# Antibody substitutions against a ClpX-type ZB domain

The target is a ClpX-type ZB domain-containing protein from the Terrabacteria group, possibly just one domain of it: MTGEDLKCSFCNKQQAQVKKLIKGLEANICDECINHFTVSVERPMKIFDGYKSKCSFCGRTQRNENDIFYEKNGVYICYECLDLCRQILE

The starting binder is an antibody Fv: VH: QVQLVQSGAEVKKPGASVKVSCKASGYNITFDVLNWVRQAPGQGLEWMGNIIPFLDFINYNEKFKNRVTMTRDTSTSTVYMELSSLRSEDTAVYYCARFMFGPEYYWGQGTLVTVSS VL: DIVMTQSPDSLAVSLGERATINCKSSQSLLGIISQKNLLTWYQQKPGQPPKLLIYWASNRASGVPDRFSGSGSGTDFTLTISSLQAEDVAVYYCQNGARLNSTFGGGTKVEIK

Computed backbone of the complex, before any changes:
């Protein structure tokens, strides 16, 4: 396959550069980005765009302005998917 | 209208296996987390594991890890739970359920599995 | 796994009176990301699957009468039926929604005194 090796959709690190890489429907997230979104106070933890955002992992749209999605580089992860990924890392 | 419809009741002998199906209608299980929960007669609810089709991930309760296999068929919107090496204490109603991911919770109607000599 | 402890195991209450069911978790159910208390209450009648009553500790599910309310946070939670009706005779379960490995309380059987 001449395509790129699997990489994190948020930070672009390749699978070999991270401890774990979790694949969703349209995006991947690494352990470092999971931890970043979970604990970072330096970046927005919540994006709401009026029901237009679609989670790149599970495909659902935001239900209301309190439905937390995280975004970087046009890639979205809903709080439910982020929490699932965090727990898979353990 | 969303429904989880399970396969019919089964009677098994000790040492056999049982495979229970759960078909989702009204939505696509690819986007969900589906759980298996059992309830022995007169007893409480016991979580057995879940399957997360969109992550190709399966998580088992440690109690059942060596005897349970969960699979899915996303083209038919169906998940399966197979429990092997059945014992009389495995007699229970087995439920598939959606209760972790998304705003609405659904339970299948339950499948009675009876294990008797 | 998070251990869920319900009390009492059974409860007899006169019609129209208040029923109170407690649930304690061995670890906090406050979602790190959502900041919601991820505790669920179910009602189960014989021969039926569990029916959702309360999600996120205090949010009533659609179609659930106002007499059902949930409260609490962290590790201590309460389901209250403000005025018990005959149709409320059932077994009630709390459920840990904070972990991938879900766990249930042992159940509380509510009966008419």
């Amino acid at each position: 396959m001449t395509g790129e090796d699997l990489k994190c959709s948020f930070c672009n690190k390749q699978q070999a550069q991270v401890k774990k890489l979790i694949k969703g429907l349209e995006a991947n997230i690494c352990d470092e980005c999971i931890n970043h979104f979970t604990v970072s106070v330096e970046r927005p933890m919540k994006i709401f765009d009026g029901y237009k955002s679609k989670c790149s992992f599970c495909g659902r749209t935001q239900r209301n302005e309190n439905d937390i999605f995280y975004e970087k580089n046009g890639v979205y992860i809903c709080y439910e998917c982020l929490d699932l990924c965090r727990q898979i890392l353990e | 209208q969303v429904q989880l419809v399970q396969s019919g009741a089964e009677v098994k002998k000790p040492g056999a296996s049982v495979k229970v199906s759960c078909k989702a209608s009204g939505y696509n299980i690819t986007f969900d987390v589906l759980n298996w929960v059992r309830q022995a007669p007169g007893q409480g609810l016991e979580w057995m594991g879940n399957i997360i089709p969109f992550l190709d991930f399966i998580n088992y309760n440690e109690k059942f890890k060596n005897r349970v296999t969960m699979t899915r068929d996303t083209s038919t919107s169906t998940v399966y739970m197979e429990l092997s090496s059945l014992r009389s204490e495995d007699t229970a109603v087995y439920y598939c359920a959606r209760f972790m991911f998304g705003p609405e919770y659904y339970w299948g109607q339950g499948t009675l599995v009876t294990v008797s000599s | 796994d998070i251990v869920m402890t319900q009390s009492p195991d059974s409860l007899a209450v006169s019609l129209g009176e208040r029923a109170t069911i407690n649930c304690k978790s061995s670890q906090s159910l406050l979602g790190i990301i959502s900041q919601k208390n991820l505790l669920t209450w179910y009602q189960q009648k014989p021969g039926q699957p569990p029916k959702l009553l309360i999600y996120w500790a205090s949010n009533r599910a659609s179609g659930v009468p106002d007499r059902f309310s949930g409260s609490g946070s962290g590790t201590d939670f309460t389901l209250t039926i403000s005025s018990l009706q005959a149709e409320d005779v059932a077994v009630y379960y709390c459920q840990n929604g904070a972990r991938l490995n879900s766990t249930f309380g042992g159940g509380t059987k509510v009966e008419i005194k």

The site centres on the target's helical residues 79 to 88, together with loop residues such as L25, F57 and C58. Numbering is sequential along each chain and follows no antibody scheme. All structures and outcomes here are computed, not measured, and real binding may differ. Each design changes one residue of the reference, the best design so far, which at first is the starting Fv.

## Design 1: light-chain L100Q

Problem: Light-chain L100, in CDR-L3, packs against target Q87 and hydrogen-bonds to it through the backbone. Is L100Q predicted to strengthen or weaken binding?

Solution: It is predicted to weaken it greatly. No reliable bound arrangement emerges, so there are no new contacts to read. Polar glutamine may be a poor substitute for a branched hydrocarbon against this helix.

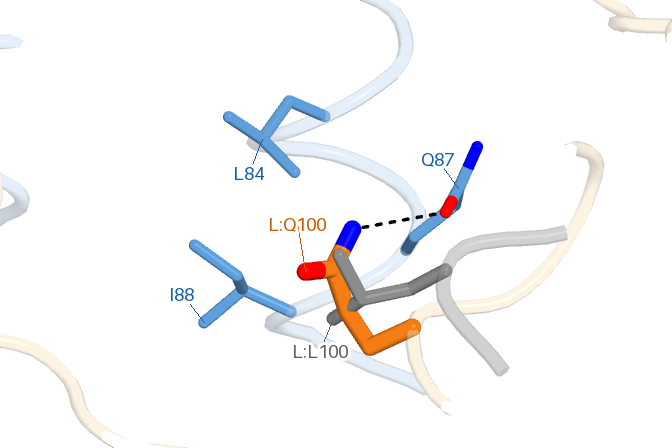
Light-chain L100Q near target L84, Q87 and I88, with the old side chain gray, the new one orange and target residues blue. The close-ups each come from a single predicted structure, whose polar contacts are dashed; the text follows the consensus of the predictions, so the two can differ.

## Design 2: heavy-chain F101R

Problem: Heavy-chain F101, in CDR-H3, rests on target C58, C78, E80, C81 and L84. How does F101R change affinity?

Solution: Predicted affinity hardly moves. Arginine keeps the C58 contact and forms a salt bridge with E80, but gives up the other packing and approaches the target's positive R60. Elsewhere, packing on target I22 and I88 appears, while light-chain A98 loses its hydrogen bond to target Q87. Gains and losses plausibly cancel.

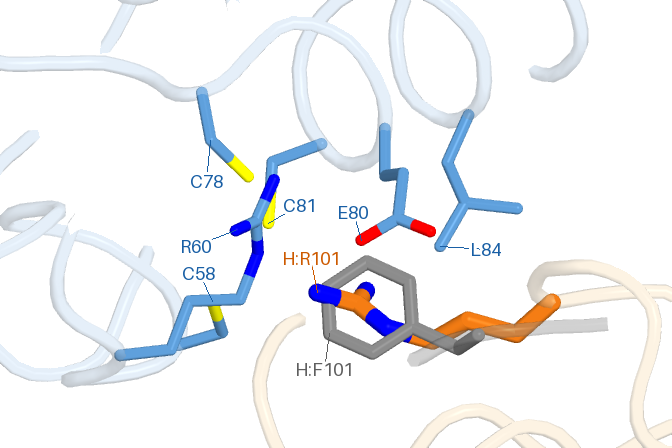
Heavy-chain F101R with target C58, R60, C78, E80, C81 and L84.

## Design 3: heavy-chain G102Y

Problem: Heavy-chain G102, in CDR-H3, makes a backbone hydrogen bond to target E80. Would G102Y be a stronger or a weaker candidate?

Solution: Neither; it is modelled as equivalent. The hydrogen bond goes, and tyrosine only grazes target R63 and E80. Heavy-chain M100 replaces heavy-chain V33 against target L84. There seems to be room for a ring, but little for it to grip.

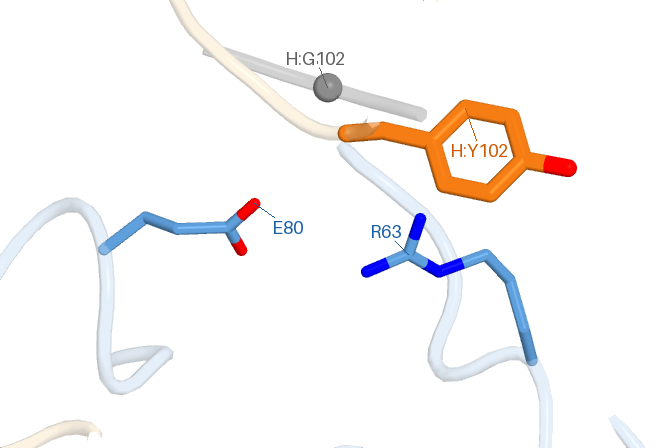
Heavy-chain G102Y with target R63 and E80.

## Design 4: light-chain L100P

Problem: Light-chain L100 meets target Q87 through both packing and a backbone hydrogen bond. Rate L100P as positive, negative or null for affinity.

Solution: Strongly negative, by prediction, with no dependable model of the complex. Proline is nonpolar, but it is shorter than leucine, lacks a backbone NH and restricts the loop's shape. Any of these could disrupt the fit against Q87.

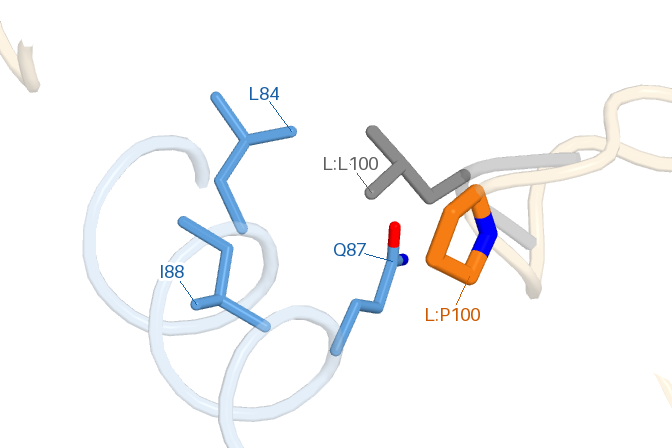
Light-chain L100P with target L84, Q87 and I88.

## Design 5: light-chain I33L

Problem: Light-chain I33, in CDR-L1, lies against target Y70, Y79, L82 and D83. Is I33L predicted to strengthen or weaken binding?

Solution: It is predicted to strengthen it, and this design becomes the reference. Leucine keeps Y79, L82 and D83 and trades Y70 for T38. Light-chain R99 also gains a salt bridge with target E90. Isoleucine branches right beside the backbone, so moving the branch outward may let the side chain settle more easily into this largely hydrophobic patch.

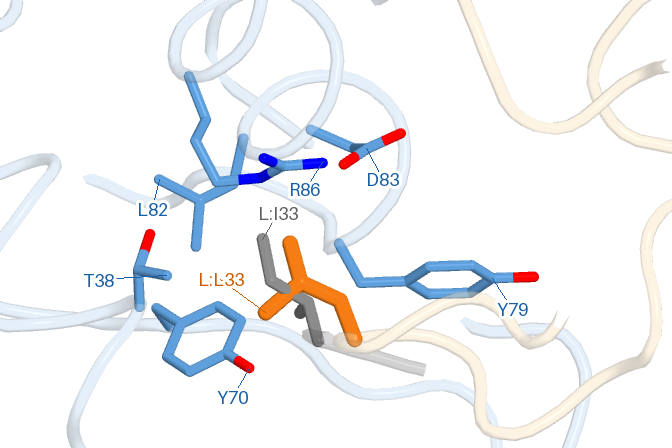
Light-chain I33L with target T38, Y70, Y79, L82, D83 and R86.

## Design 6: light-chain L100I

Problem: In the new reference, light-chain L100 still packs on target Q87 and bonds to it through the backbone. How does L100I change affinity?

Solution: It is expected to stay about the same. Isoleucine preserves both interactions and reaches target L84, which heavy-chain V33 stops touching. Set beside glutamine and proline, this suggests that the position needs a leucine-sized hydrophobic side chain on an ordinary backbone.

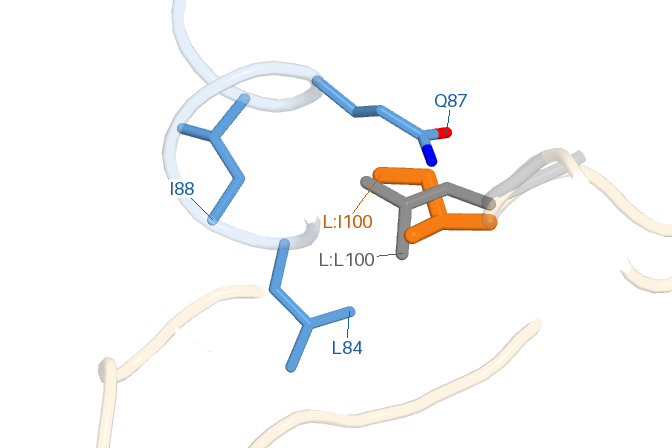
Light-chain L100I with target L84, Q87 and I88.

## Design 7: heavy-chain T30N

Problem: Heavy-chain T30, in CDR-H1, touches target L25 in the reference. Would T30N be a stronger or a weaker candidate?

Solution: Neither, according to the prediction. Asparagine only brushes L25, which suggests that threonine's contact contributes little.

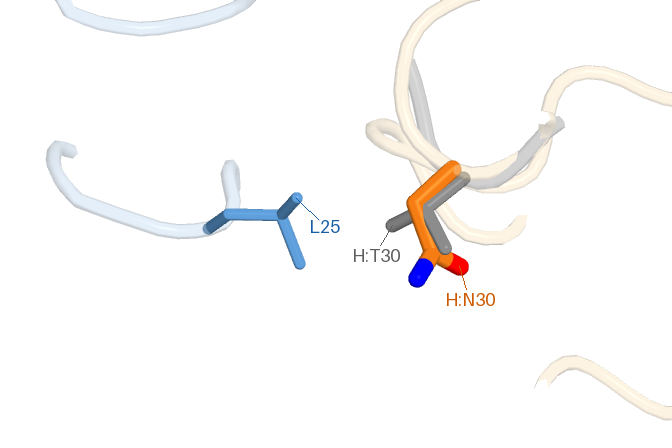
Heavy-chain T30N with target L25.

## Design 8: light-chain Q35Y

Problem: Light-chain Q35, in CDR-L1, has no lasting contact with the target. Rate Q35Y as positive, negative or null for affinity.

Solution: Null, as computed. Tyrosine finds no consistent partner either, so its extra aromatic surface presumably goes unused.

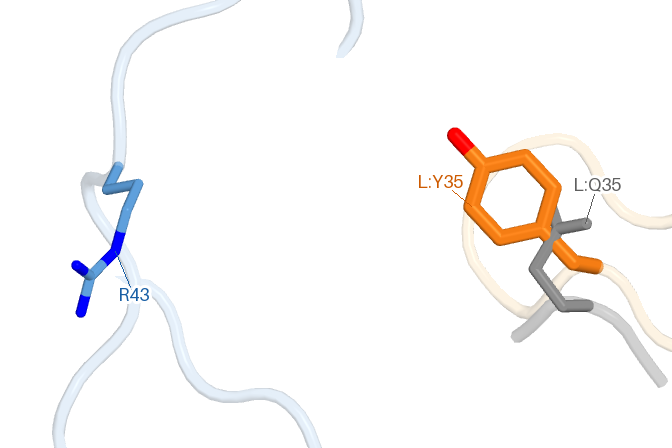
Light-chain Q35Y with target R43.

## Design 9: heavy-chain M100W

Problem: Heavy-chain M100, in CDR-H3, makes no persistent target contact in the reference. Is M100W predicted to strengthen or weaken binding?

Solution: It is predicted to strengthen it, and the substitution joins light-chain I33L in the reference. Tryptophan hydrogen-bonds to the backbone of target E80 and packs against D83 and L84. Neighbouring heavy-chain F101 shifts its packing from target L84 to C81. A rigid ring with a polar NH may suit this partly acidic surface better than flexible methionine, though no single contact is shown to be essential.

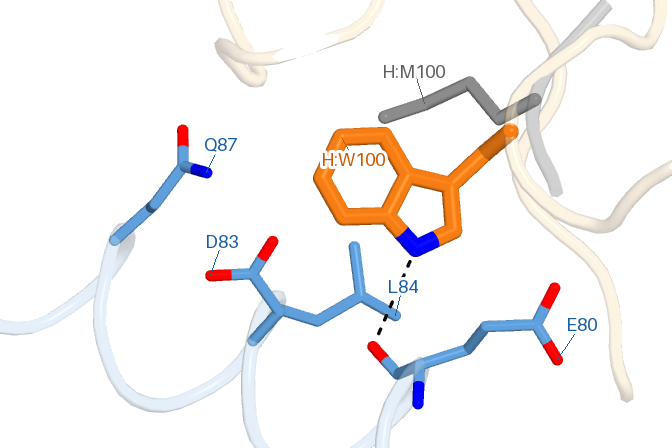
Heavy-chain M100W with target E80, D83, L84 and Q87.

## Design 10: heavy-chain E104D

Problem: Heavy-chain E104, in CDR-H3, does not consistently touch the target. How does E104D change affinity?

Solution: The prediction is essentially unchanged. Aspartate keeps the charge and likewise stays clear of the target, so the shorter side chain probably goes unnoticed.

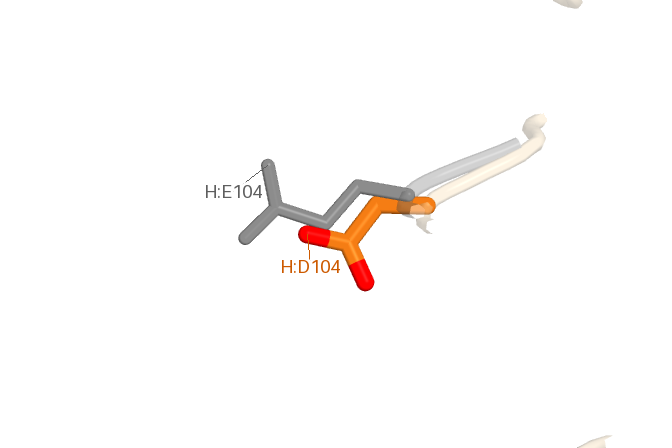
Heavy-chain E104D, with no target residue near enough to be drawn.

## Design 11: light-chain K36L

Problem: Light-chain K36, in CDR-L1, just skims target Y79. Would K36L be a stronger or a weaker candidate?

Solution: Neither; the two are modelled as comparable. Leucine touches Y79 just as lightly, while heavy-chain P103 picks up packing on target R63. Position 36 seems too peripheral for charge or hydrophobicity to matter much.

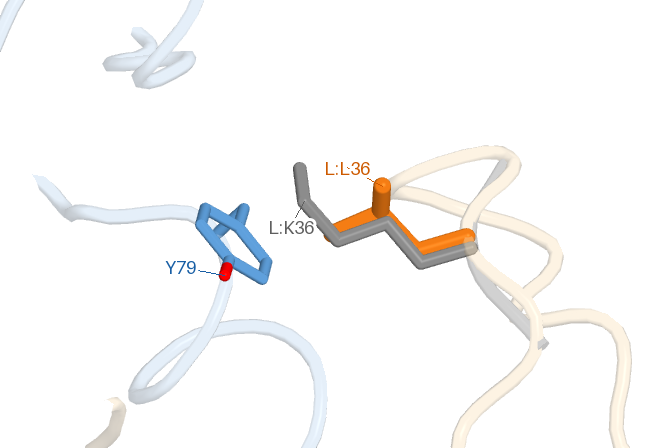
Light-chain K36L with target Y79.

## Design 12: heavy-chain L55F

Problem: Heavy-chain L55, in CDR-H2, sits against target I22 and L84. Rate L55F as positive, negative or null for affinity.

Solution: Null, in the prediction. Phenylalanine keeps both contacts and extends to target G24, F57, C85 and I88. The contacts do not explain why this wider coverage brings no gain.

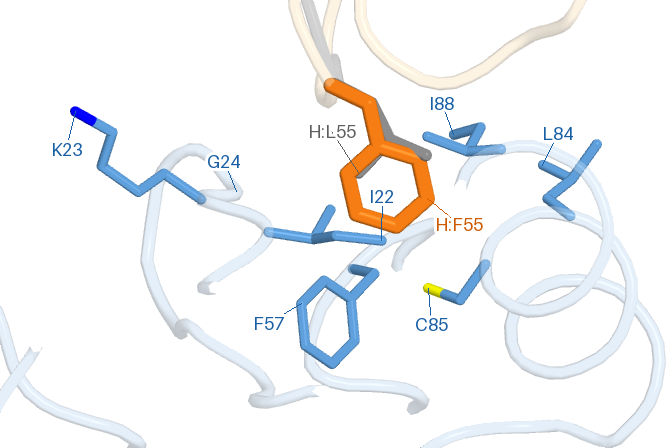
Heavy-chain L55F with target I22, G24, F57, L84, C85 and I88.

## Design 13: heavy-chain F57Y

Problem: Heavy-chain F57, in CDR-H2, leans on target I88. Is F57Y predicted to strengthen or weaken binding?

Solution: Neither; predicted binding stays about the same. Tyrosine also rests on I88. The shared ring probably does the work, with the hydroxyl finding no partner on the target.

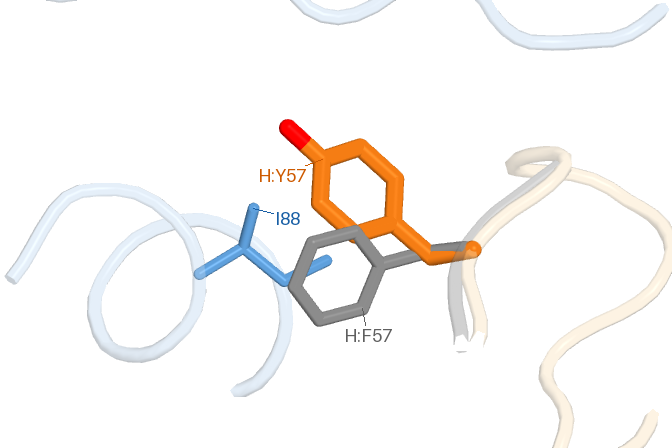
Heavy-chain F57Y with target I88.

## Design 14: light-chain L33F

Problem: Light-chain L33 now packs on target T38, Y79, L82 and D83 and makes a backbone hydrogen bond to R43. How does L33F change affinity?

Solution: Little change is predicted. Phenylalanine keeps the packing and adds target Y70 and R86, but loses the bond to R43, perhaps an even trade. Like leucine, it is hydrophobic and unbranched beside the backbone, which may matter more here than size.

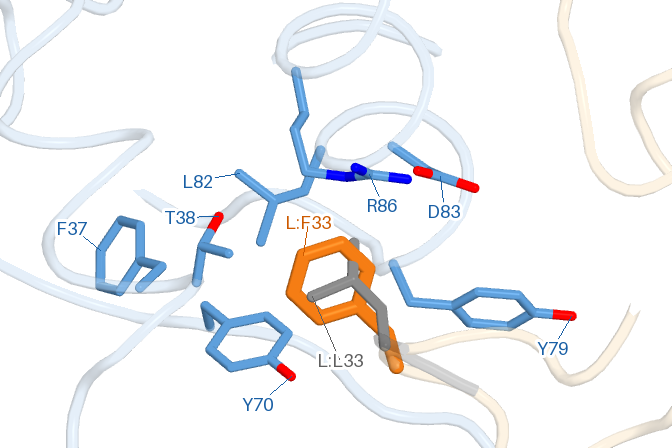
Light-chain L33F with target T38, Y70, Y79, L82, D83 and R86.

## Design 15: heavy-chain W100H

Problem: Heavy-chain W100 bonds to the backbone of target E80 and covers D83 and L84. Would W100H be a stronger or a weaker candidate?

Solution: Neither; it is computed to be about equal. Histidine makes only glancing contact with E80. Heavy-chain F54 and L55 leave target L84, and light-chain R99 loses its salt bridge with target E90. In exchange, heavy-chain L55 reaches target I88, while target R60 gains a backbone hydrogen bond from heavy-chain F31 and a salt bridge from heavy-chain D32. These new interactions may compensate, so tryptophan's particular contacts appear replaceable.

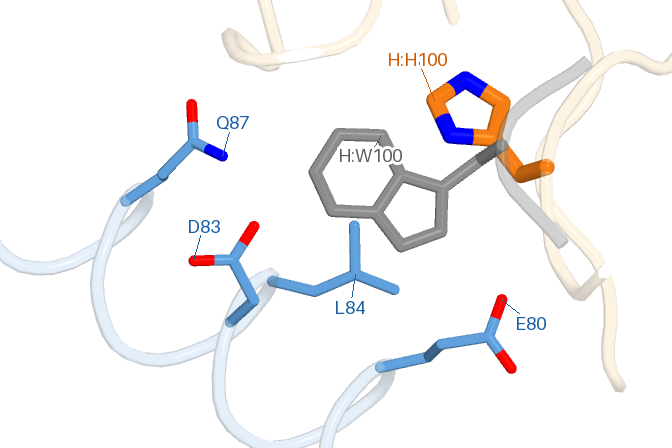
Heavy-chain W100H with target E80, D83, L84 and Q87.

## The resulting design

The best design carries light-chain I33L and heavy-chain M100W: VH: QVQLVQSGAEVKKPGASVKVSCKASGYNITFDVLNWVRQAPGQGLEWMGNIIPFLDFINYNEKFKNRVTMTRDTSTSTVYMELSSLRSEDTAVYYCARFWFGPEYYWGQGTLVTVSS VL: DIVMTQSPDSLAVSLGERATINCKSSQSLLGILSQKNLLTWYQQKPGQPPKLLIYWASNRASGVPDRFSGSGSGTDFTLTISSLQAEDVAVYYCQNGARLNSTFGGGTKVEIK

It is predicted to bind far better than the starting Fv, although its modelled interface is only moderately certain.

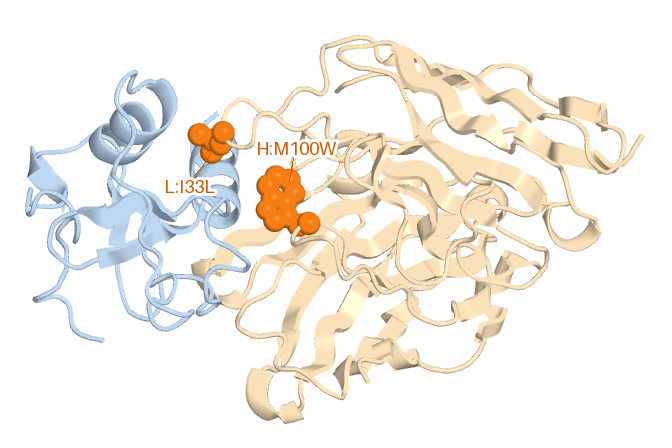
The whole final complex, with the target pale blue, the binder pale orange and the side chains that differ from the start as orange spheres.

## What this target wants

The predictions favor hydrophobic cover along the target's helix from Y79 to I88, supported by hydrogen bonds to E80 and Q87. At light-chain 33, facing target T38, Y79, L82 and D83, they favor leucine over isoleucine, with phenylalanine comparable to leucine. At heavy-chain 100, beside target E80, D83 and L84, they favor tryptophan over methionine, with histidine comparable to tryptophan. Light-chain 100 should keep leucine or isoleucine and its backbone bond to target Q87; glutamine and proline are the substitutions to avoid there.

Heavy-chain F31, F54 and F101 cover the region around target C58, though arginine can stand in at 101. Heavy-chain 55 accepts leucine or phenylalanine against target I22 and L84, and heavy-chain 57 accepts phenylalanine or tyrosine against target I88. The substitutions tried at heavy-chain 30, 102 and 104 and light-chain 35 and 36 offer no predicted gain, and neither does simply enlarging a hydrophobic side chain that already fits.